Scientist: The target is a DUF2628 domain-containing protein from Fusobacterium, and the site is a mostly helical surface rich in aromatic side chains.

The target sequence: MDTKLYENQEILEAYIGTPDKIEWYKKTFESYNVNGIEKFSWNWSWYSFFFPFVYLTYRKCYLEAFIIWFFQTHFFMFFSLSFPFFKPIINIIFGFLCPWLVYKKYRKSIKKIERTEKEFEIQIEMAKKLGGVNVI

The starting minibinder, 66 residues long: SFMEEYYLIDMRIQIRKAKLKKILLKIKKEGPEKASKEDLEEIGRILTRIAELTEEMFELMKEAAQ

The predicted pose of the binder on its target:
Amino acid sequence: MDTKLYENQEILEAYIGTPDKIEWYKKTFESYNVNGIEKFSWNWSWYSFFFPFVYLTYRKCYLEAFIIWFFQTHFFMFFSLSFPFFKPIINIIFGFLCPWLVYKKYRKSIKKIERTEKEFEIQIEMAKKLGGVNVI
Amino acid sequence: SFMEEYYLIDMRIQIRKAKLKKILLKIKKEGPEKASKEDLEEIGRILTRIAELTEEMFELMKEAAQ
């Protein structure tokens, strides 16, 4: 059986870096992986619902955080003028979307690690460095 | 520090968006034909400042990502 690095539990634990969240991320990331194919799945995060920008920056998803902030600040506000419930709907979308964005960053990071290093111990150290949380 | 910088930039943009909204509502209520030169120039200044602040936010994110 071929074991993909992104499915390795030690790599995942090193990447997530927050022990109290590891089991949630294990379950969540498993739902996005359909036989090696990245497929969106409905996973809810209350933190992402209320604080999508903070959640994404906390998990070092800075480009995604800027893009969401840019649209929220400049684009989505126009729709709220026409649809008074637009903001709660957008927040619901973020509640489902942000965990998926973290997963996509995880897959991208692991792909970079596989390309760069072959020794598992070094791969673990790279996962800790590329992942983890932003010290705010 | 990062969150403080983010909130400051975002707040400065929101303040200017509120000022812009007030001017646009005034023009809508009075009619576009009656818009003063001063109001139109203020719109331009506000839009320019918002663009500058958006650039500051982008630079903040780039600095965090390095």

How do they meet?

Colleague: All the structures and binding outcomes here are computed, and none is measured. On the binder's first helix, Phe2 and Tyr6 lie against target Phe53, while Tyr6, Asp10 and Ile13 gather at target Trp69. On the second helix, Thr54 hydrogen-bonds to target His74, and Met57, Phe58 and Met61 cover target Phe66.

Scientist: Each trial starts from the best design so far, which we call the parent. What is the expected affinity change for p.Met57Phe, in the second helix?

Colleague: A decrease, so the parent stays. Met57 rests against target Phe66 and Trp69, whereas the variant has no reliably predicted placement. A rigid ring may fit poorly where flexible methionine can bend around the target's aromatics.

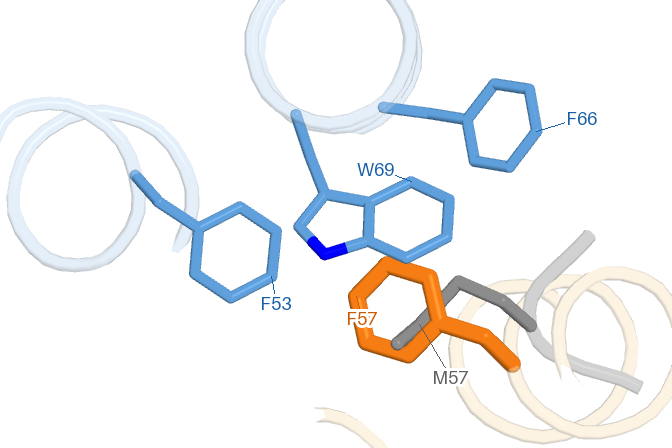
Binder p.Met57Phe with target Phe53, Phe66 and Trp69; close-ups show the old side chain in gray, the new in orange and target residues in blue. Only one of the repeated predictions is pictured each time, with dashes for its possible hydrogen bonds; the text counts only contacts that most of the models share.

Scientist: Would p.Tyr6Ala, in the first helix, be preferred over the parent?

Colleague: Yes, it is predicted to bind better and becomes the parent. Tyr6 touches target Phe53 and Trp69, and alanine keeps only Phe53. Binder Met3 also takes over from Phe2 against that ring. Since the design improves while losing a contact, the tyrosine may be crowding the interface.

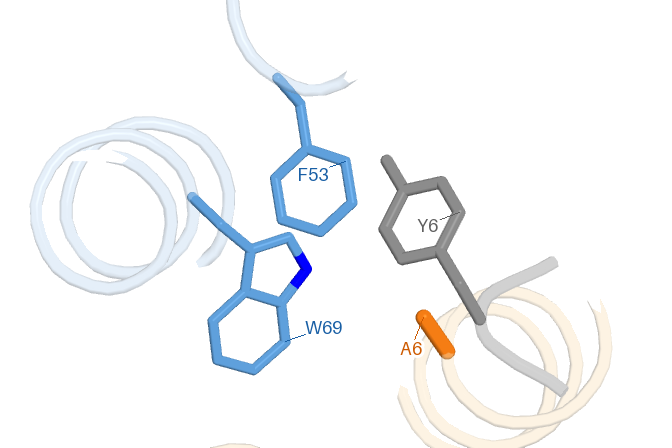
Binder p.Tyr6Ala with target Phe53 and Trp69.

Scientist: Does p.Ala6Ile bring about stronger binding than the new parent's?

Colleague: No, modelled binding weakens, and alanine stays. Isoleucine still meets target Phe53, but binder Met3 moves from Phe53 to target Thr57, and binder Met61 picks up target Ala65. This suggests that position 6 has little room for a branched side chain.

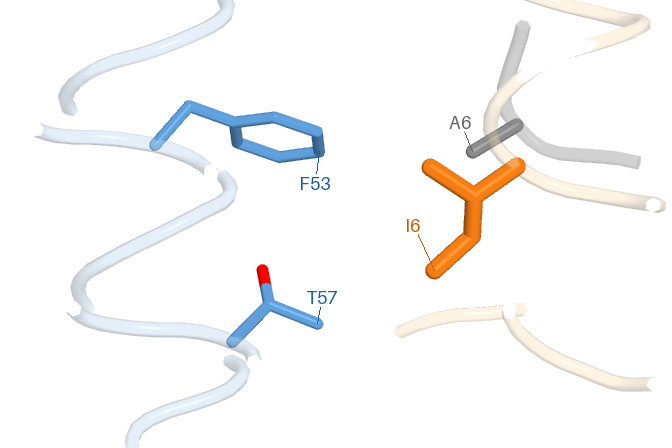
Binder p.Ala6Ile with target Phe53 and Thr57.

Scientist: What affinity change is expected for p.Ile50Val, in the second helix?

Colleague: None to speak of, so the parent is unchanged. Both residues only graze target His74, and the carbon lost on going to valine probably does little at the interface.

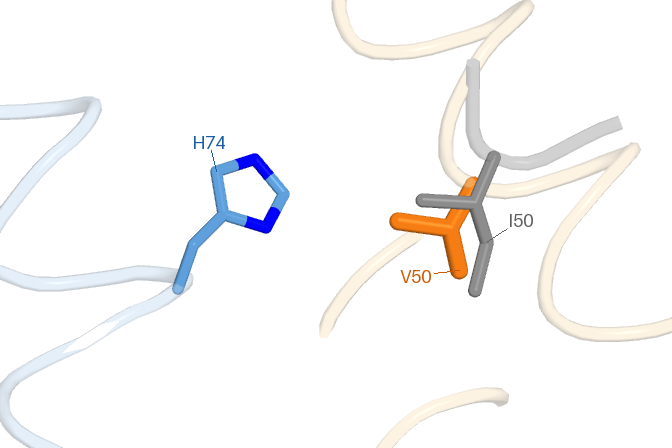
Binder p.Ile50Val with target His74.

Scientist: Would p.Lys21Asn with p.Thr54Glu, one on each helix, engage the target better?

Colleague: No, the parent is predicted to bind better and is retained. There, Lys21 brushes target Leu81, while Thr54 lies against target Trp69 and Phe70 and hydrogen-bonds to His74. The variant docks differently, with neither new residue holding a consistent contact. A charge among those rings could be unfavorable, but this trial cannot separate the replacements.

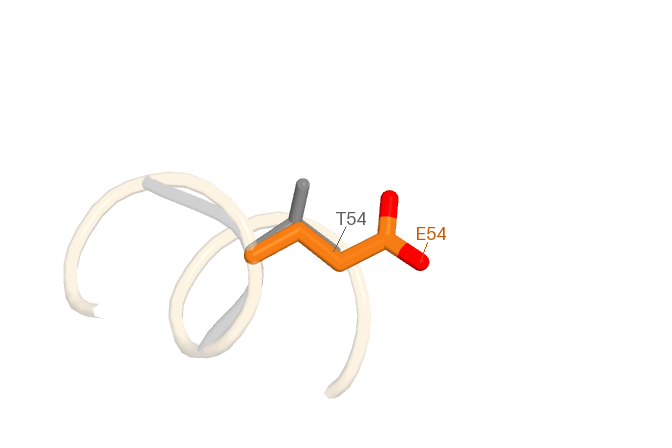
Binder p.Thr54Glu, with the old binder laid onto the new pose and no target residue close enough to draw.

Scientist: Does p.Ala64Glu, near the end of the second helix, strengthen binding?

Colleague: No, computed binding about matches the parent, which stays. Either residue sits against target Tyr62. New contacts from binder Phe2 to target Phe53 and from binder Met61 to target Ala65 bring no clear benefit. Perhaps glutamate can keep its charge in water here.

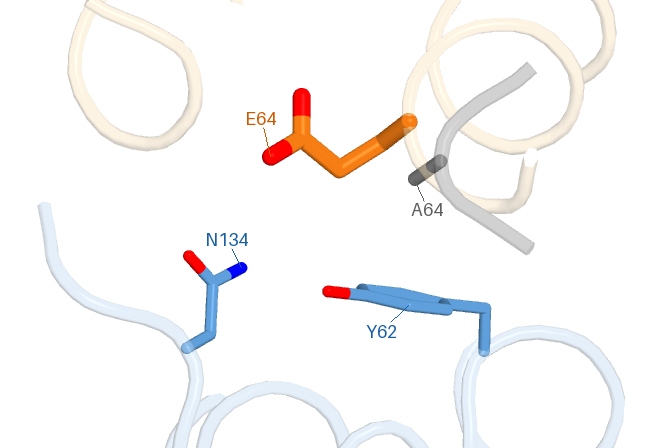
Binder p.Ala64Glu with target Tyr62 and Asn134.

Scientist: How is affinity expected to change with p.Ala6Met and p.Ala64Met together?

Colleague: It falls sharply, and both are dropped. The methionines keep the alanines' partners, target Phe53 and Tyr62 respectively. However, binder Phe2 loses target Thr57, and binder Met3 shifts there from Phe53. That shift echoes the isoleucine trial and fits crowding at position 6, though position 64 may contribute.

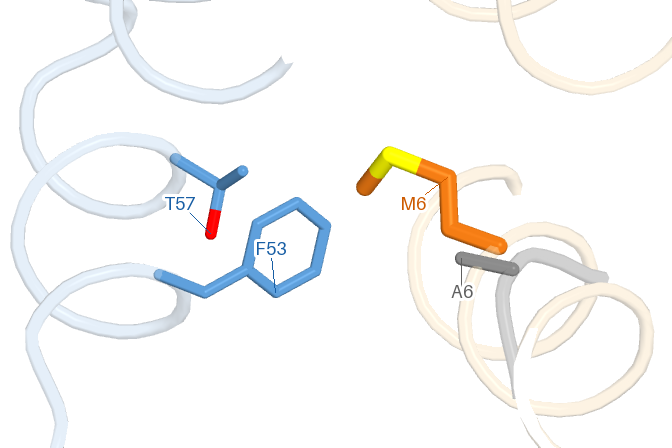
Binder p.Ala6Met with target Phe53 and Thr57.

Scientist: Would p.Met57Leu be preferred over the parent?

Colleague: No, the parent binds better in the prediction, so Met57 stays. Leucine still touches target Phe66 and Trp69, but contacts rearrange elsewhere: binder Phe2 loses target Thr57, for example, and binder Met3 leaves target Phe53. Being hydrophobic is apparently insufficient, and methionine's unbranched shape may matter.

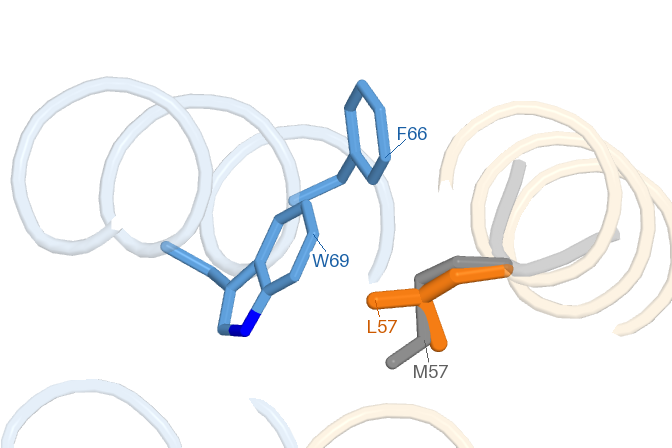
Binder p.Met57Leu with target Phe66 and Trp69.

Scientist: Do p.Thr54Ile and p.Phe58Leu, a helical turn apart, give stronger binding?

Colleague: No, predicted binding weakens greatly, and neither is kept. The variant cannot be placed on the target with any certainty. Isoleucine lacks the hydroxyl that threonine offers target His74, and leucine removes the ring that meets target Phe66. Either loss could be responsible.

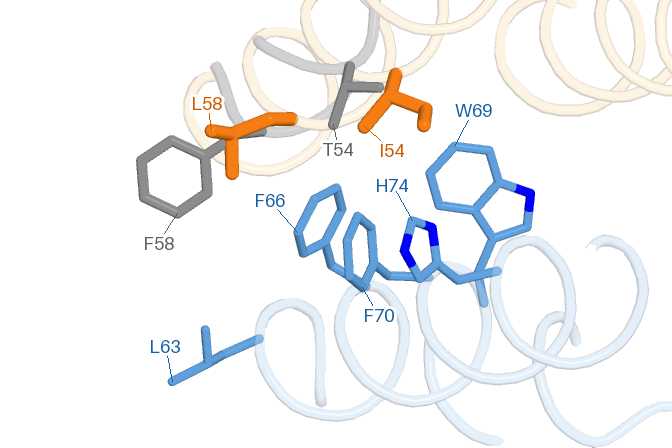
Binder p.Thr54Ile and p.Phe58Leu with target Leu63, Phe66, Trp69, Phe70 and His74.

Scientist: What is the expected affinity change for p.Phe58Tyr?

Colleague: Essentially none, and the parent stands. Tyrosine preserves the aromatic contact with target Phe66, while binder Thr54 adds packing against target His74. The site seems to accommodate the extra hydroxyl without profiting from it.

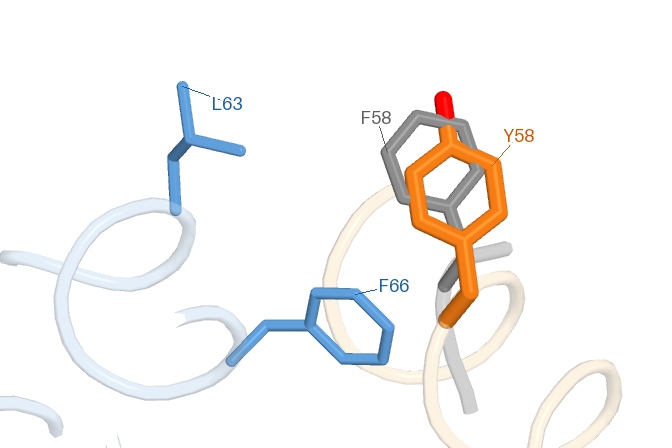
Binder p.Phe58Tyr with target Leu63 and Phe66.

Scientist: Would p.Phe2Met with p.Ile13Thr, both in the first helix, be preferred?

Colleague: Yes, the pair is predicted to bind better and joins Ala6 in the parent. Met2 keeps phenylalanine's contacts with target Thr57 and Tyr62, and the smaller, more polar Thr13 stays on target Trp69. Binder Met3 trades target Phe53 for Thr57, Tyr58 and Asn134. The start of the helix may settle better, but neither replacement can take the credit alone.

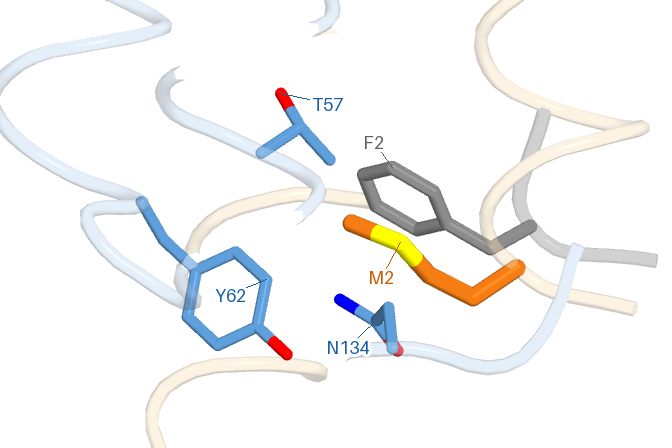
Binder p.Phe2Met with target Thr57, Tyr62 and Asn134.

Scientist: Does p.Ser1Arg, at the binder's tip, strengthen binding when combined with p.Phe58Ile?

Colleague: No, modelled binding is far weaker, so both are discarded. In the parent, Ser1 hardly reaches target Val135 and Phe58 leans on target Phe66; the variant gives no dependable arrangement. Losing the ring is a plausible cause, although the added charge cannot be excluded.

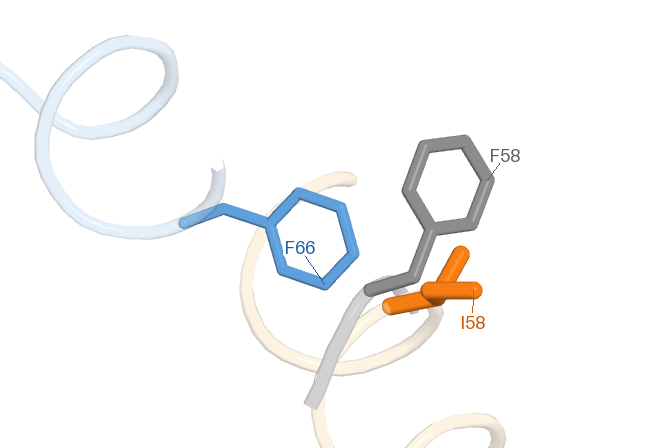
Binder p.Phe58Ile with target Phe66.

Scientist: What affinity change is expected from p.Thr54Glu by itself?

Colleague: A large decrease, so Thr54 remains. Threonine now nestles among target Phe66, Trp69 and Phe70 and hydrogen-bonds to His74. Glutamate still bonds to His74 but loses Phe66. Binder Lys17 also loses its hydrogen bond to the backbone of target Gln72, and binder Met3 leaves target Tyr58. One hydrogen bond probably cannot repay the cost of putting a longer, charged side chain among these rings.

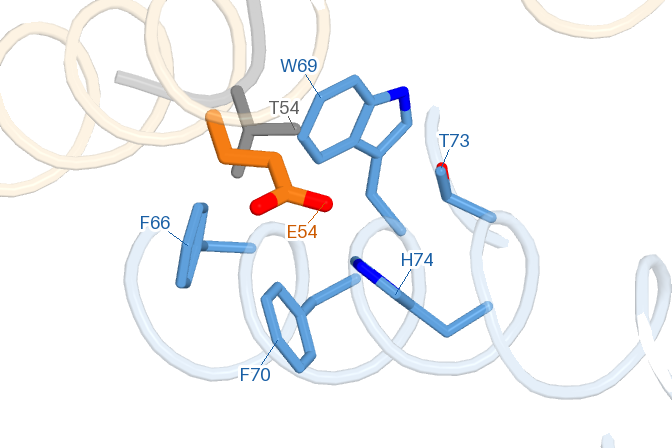
Binder p.Thr54Glu with target Phe66, Trp69, Phe70, Thr73 and His74.

Scientist: Would p.Met61Val, further along that helix, be favored over the parent?

Colleague: No, the parent has better predicted binding and is kept. Met61 spans target Phe53, Tyr62 and Phe66, whereas valine misses Phe53, presumably because it is too short. Binder Tyr7 gains contact with Phe53 and a hydrogen bond to target Thr57, but binder Met2 loses Thr57 and Met3 loses target Tyr58.

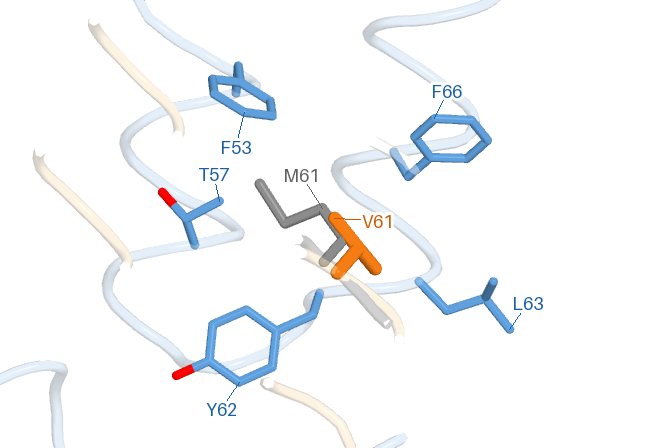
Binder p.Met61Val with target Phe53, Thr57, Tyr62, Leu63 and Phe66.

Scientist: Does p.Asp10Phe, in the first helix, bring about stronger binding?

Colleague: No, computed binding is much weaker, and Asp10 stays. Aspartate hydrogen-bonds to target Trp69, whose ring NH is a natural donor. A phenylalanine side chain cannot replace that bond and adds bulk. Either could matter, but there is no trustworthy model of this complex to settle it.

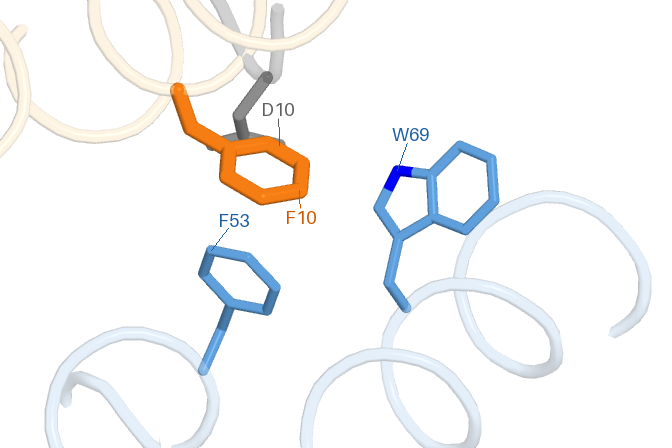
Binder p.Asp10Phe with target Phe53 and Trp69.

Scientist: What is the expected affinity change for p.Tyr7Val, in the first helix, plus p.Met57Tyr?

Colleague: A steep decrease, so neither carries forward. Position 7 has no consistent target partner before or after. Tyr57 keeps methionine's contacts with target Phe53, Phe66 and Trp69, and binder Asp10 gains packing. Yet binder Ala6 and Met61 lose Phe53, and binder Ala65 loses target Tyr62. The ring may wedge the surfaces apart, in keeping with the other trials at 57, though valine's share is unknown.

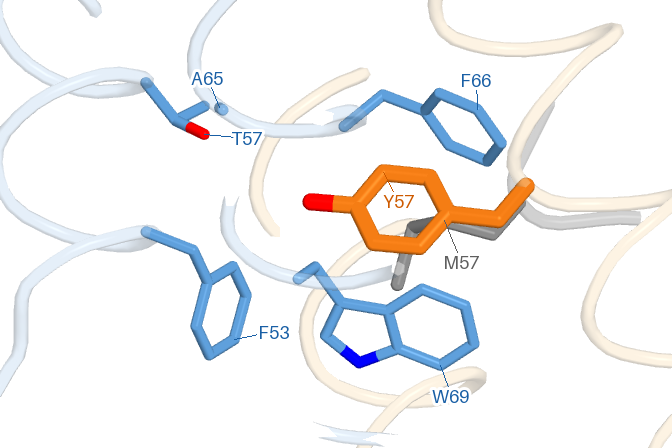
Binder p.Met57Tyr with target Phe53, Thr57, Ala65, Phe66 and Trp69.

Scientist: Would p.Leu53Tyr, in the binder's second helix, be preferred?

Colleague: No, neither design is predicted to bind appreciably better, so the parent stays. Leucine and tyrosine both just skim target Trp69, and binder Met3 loses target Tyr58 at no evident cost. The larger side chain seems to find nothing more to hold.

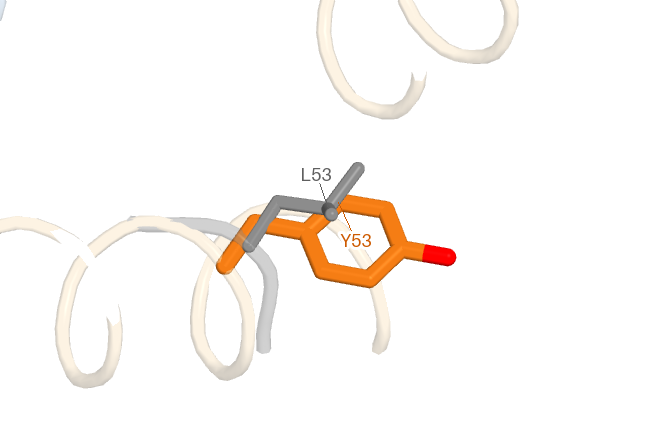
Binder p.Leu53Tyr, with no target residue close enough to draw.

Scientist: Do p.Leu53Phe and p.Phe58Tyr together strengthen binding?

Colleague: No, predicted binding is about level with the parent, and they are not adopted. Binder position 53 remains at the fringe of target Trp69, and position 58 keeps a ring against target Phe66. This agrees with the single tyrosine replacements at these positions.

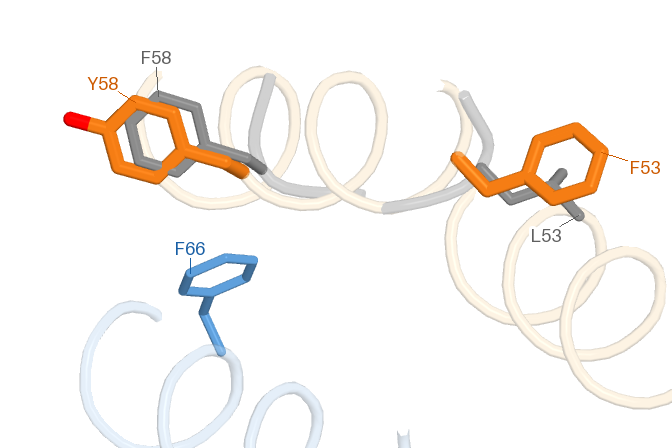
Binder p.Phe58Tyr and p.Leu53Phe with target Phe66.

Scientist: What affinity change is expected for p.Tyr7Leu?

Colleague: An increase, and this variant becomes the parent. Tyr7 has no lasting contact with the target, while leucine lightly touches target Val54, and binder Met3 loses target Tyr58. A smaller nonpolar side chain may suit this edge, but such slight contact does not really explain the gain.

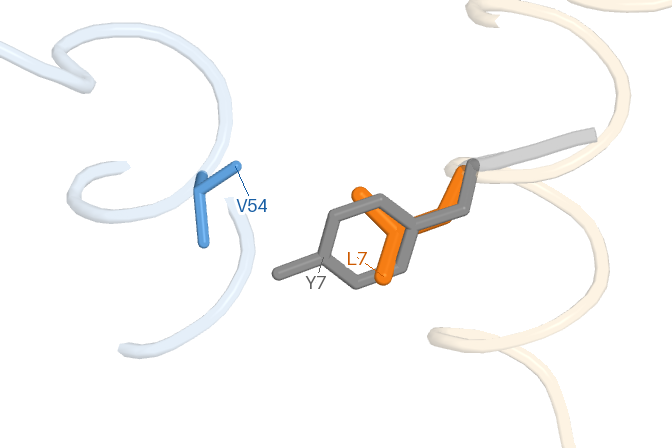
Binder p.Tyr7Leu with target Val54.

Scientist: Which design is best overall?

Colleague: The one carrying p.Phe2Met, p.Tyr6Ala, p.Tyr7Leu and p.Ile13Thr. It is predicted to bind far better than the start, and its interface is modelled with confidence.

Its sequence: SMMEEALLIDMRTQIRKAKLKKILLKIKKEGPEKASKEDLEEIGRILTRIAELTEEMFELMKEAAQ

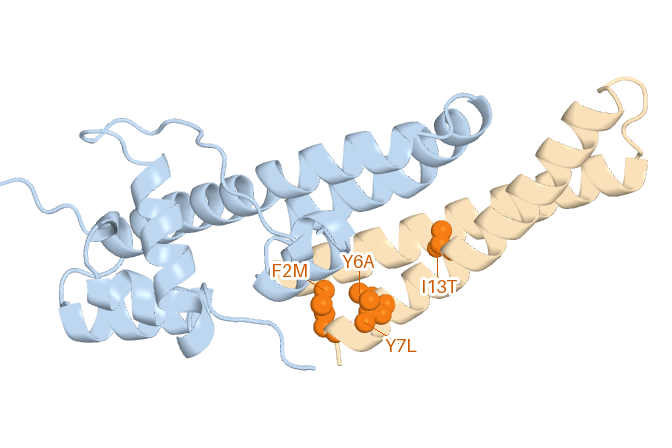
The final complex, with the target in pale blue, the binder in pale orange and side chains that differ from the start as orange spheres.

Scientist: What does this target want from a binder?

Colleague: The predictions favor a close fit around its aromatic residues. On the binder's second helix, that means small, uncharged Thr54 bonding to target His74, and flexible Met57 and Met61 together covering target Phe53, Tyr62, Phe66 and Trp69. Binder position 58 takes phenylalanine or tyrosine against Phe66.

On the first helix, they favor tiny Ala6 against target Phe53, leucine over tyrosine at 7, and Asp10 as a hydrogen-bond partner for target Trp69. Binder Met2 and Thr13 are supported only as a pair. Binder Lys17 bonds to the target backbone, and Leu20, Lys21, Leu24 and Leu25 extend the interface over target Phe78 and Leu81, though no trial isolates their value.

The single replacements at binder positions 50, 53 and 64 make little difference. The predictions disfavor bulk at 6, phenylalanine at 10, glutamate at 54, branching or rings at 57, and shortening 61 to valine. Removing the ring at 58 also looks risky, although that evidence comes only from paired replacements.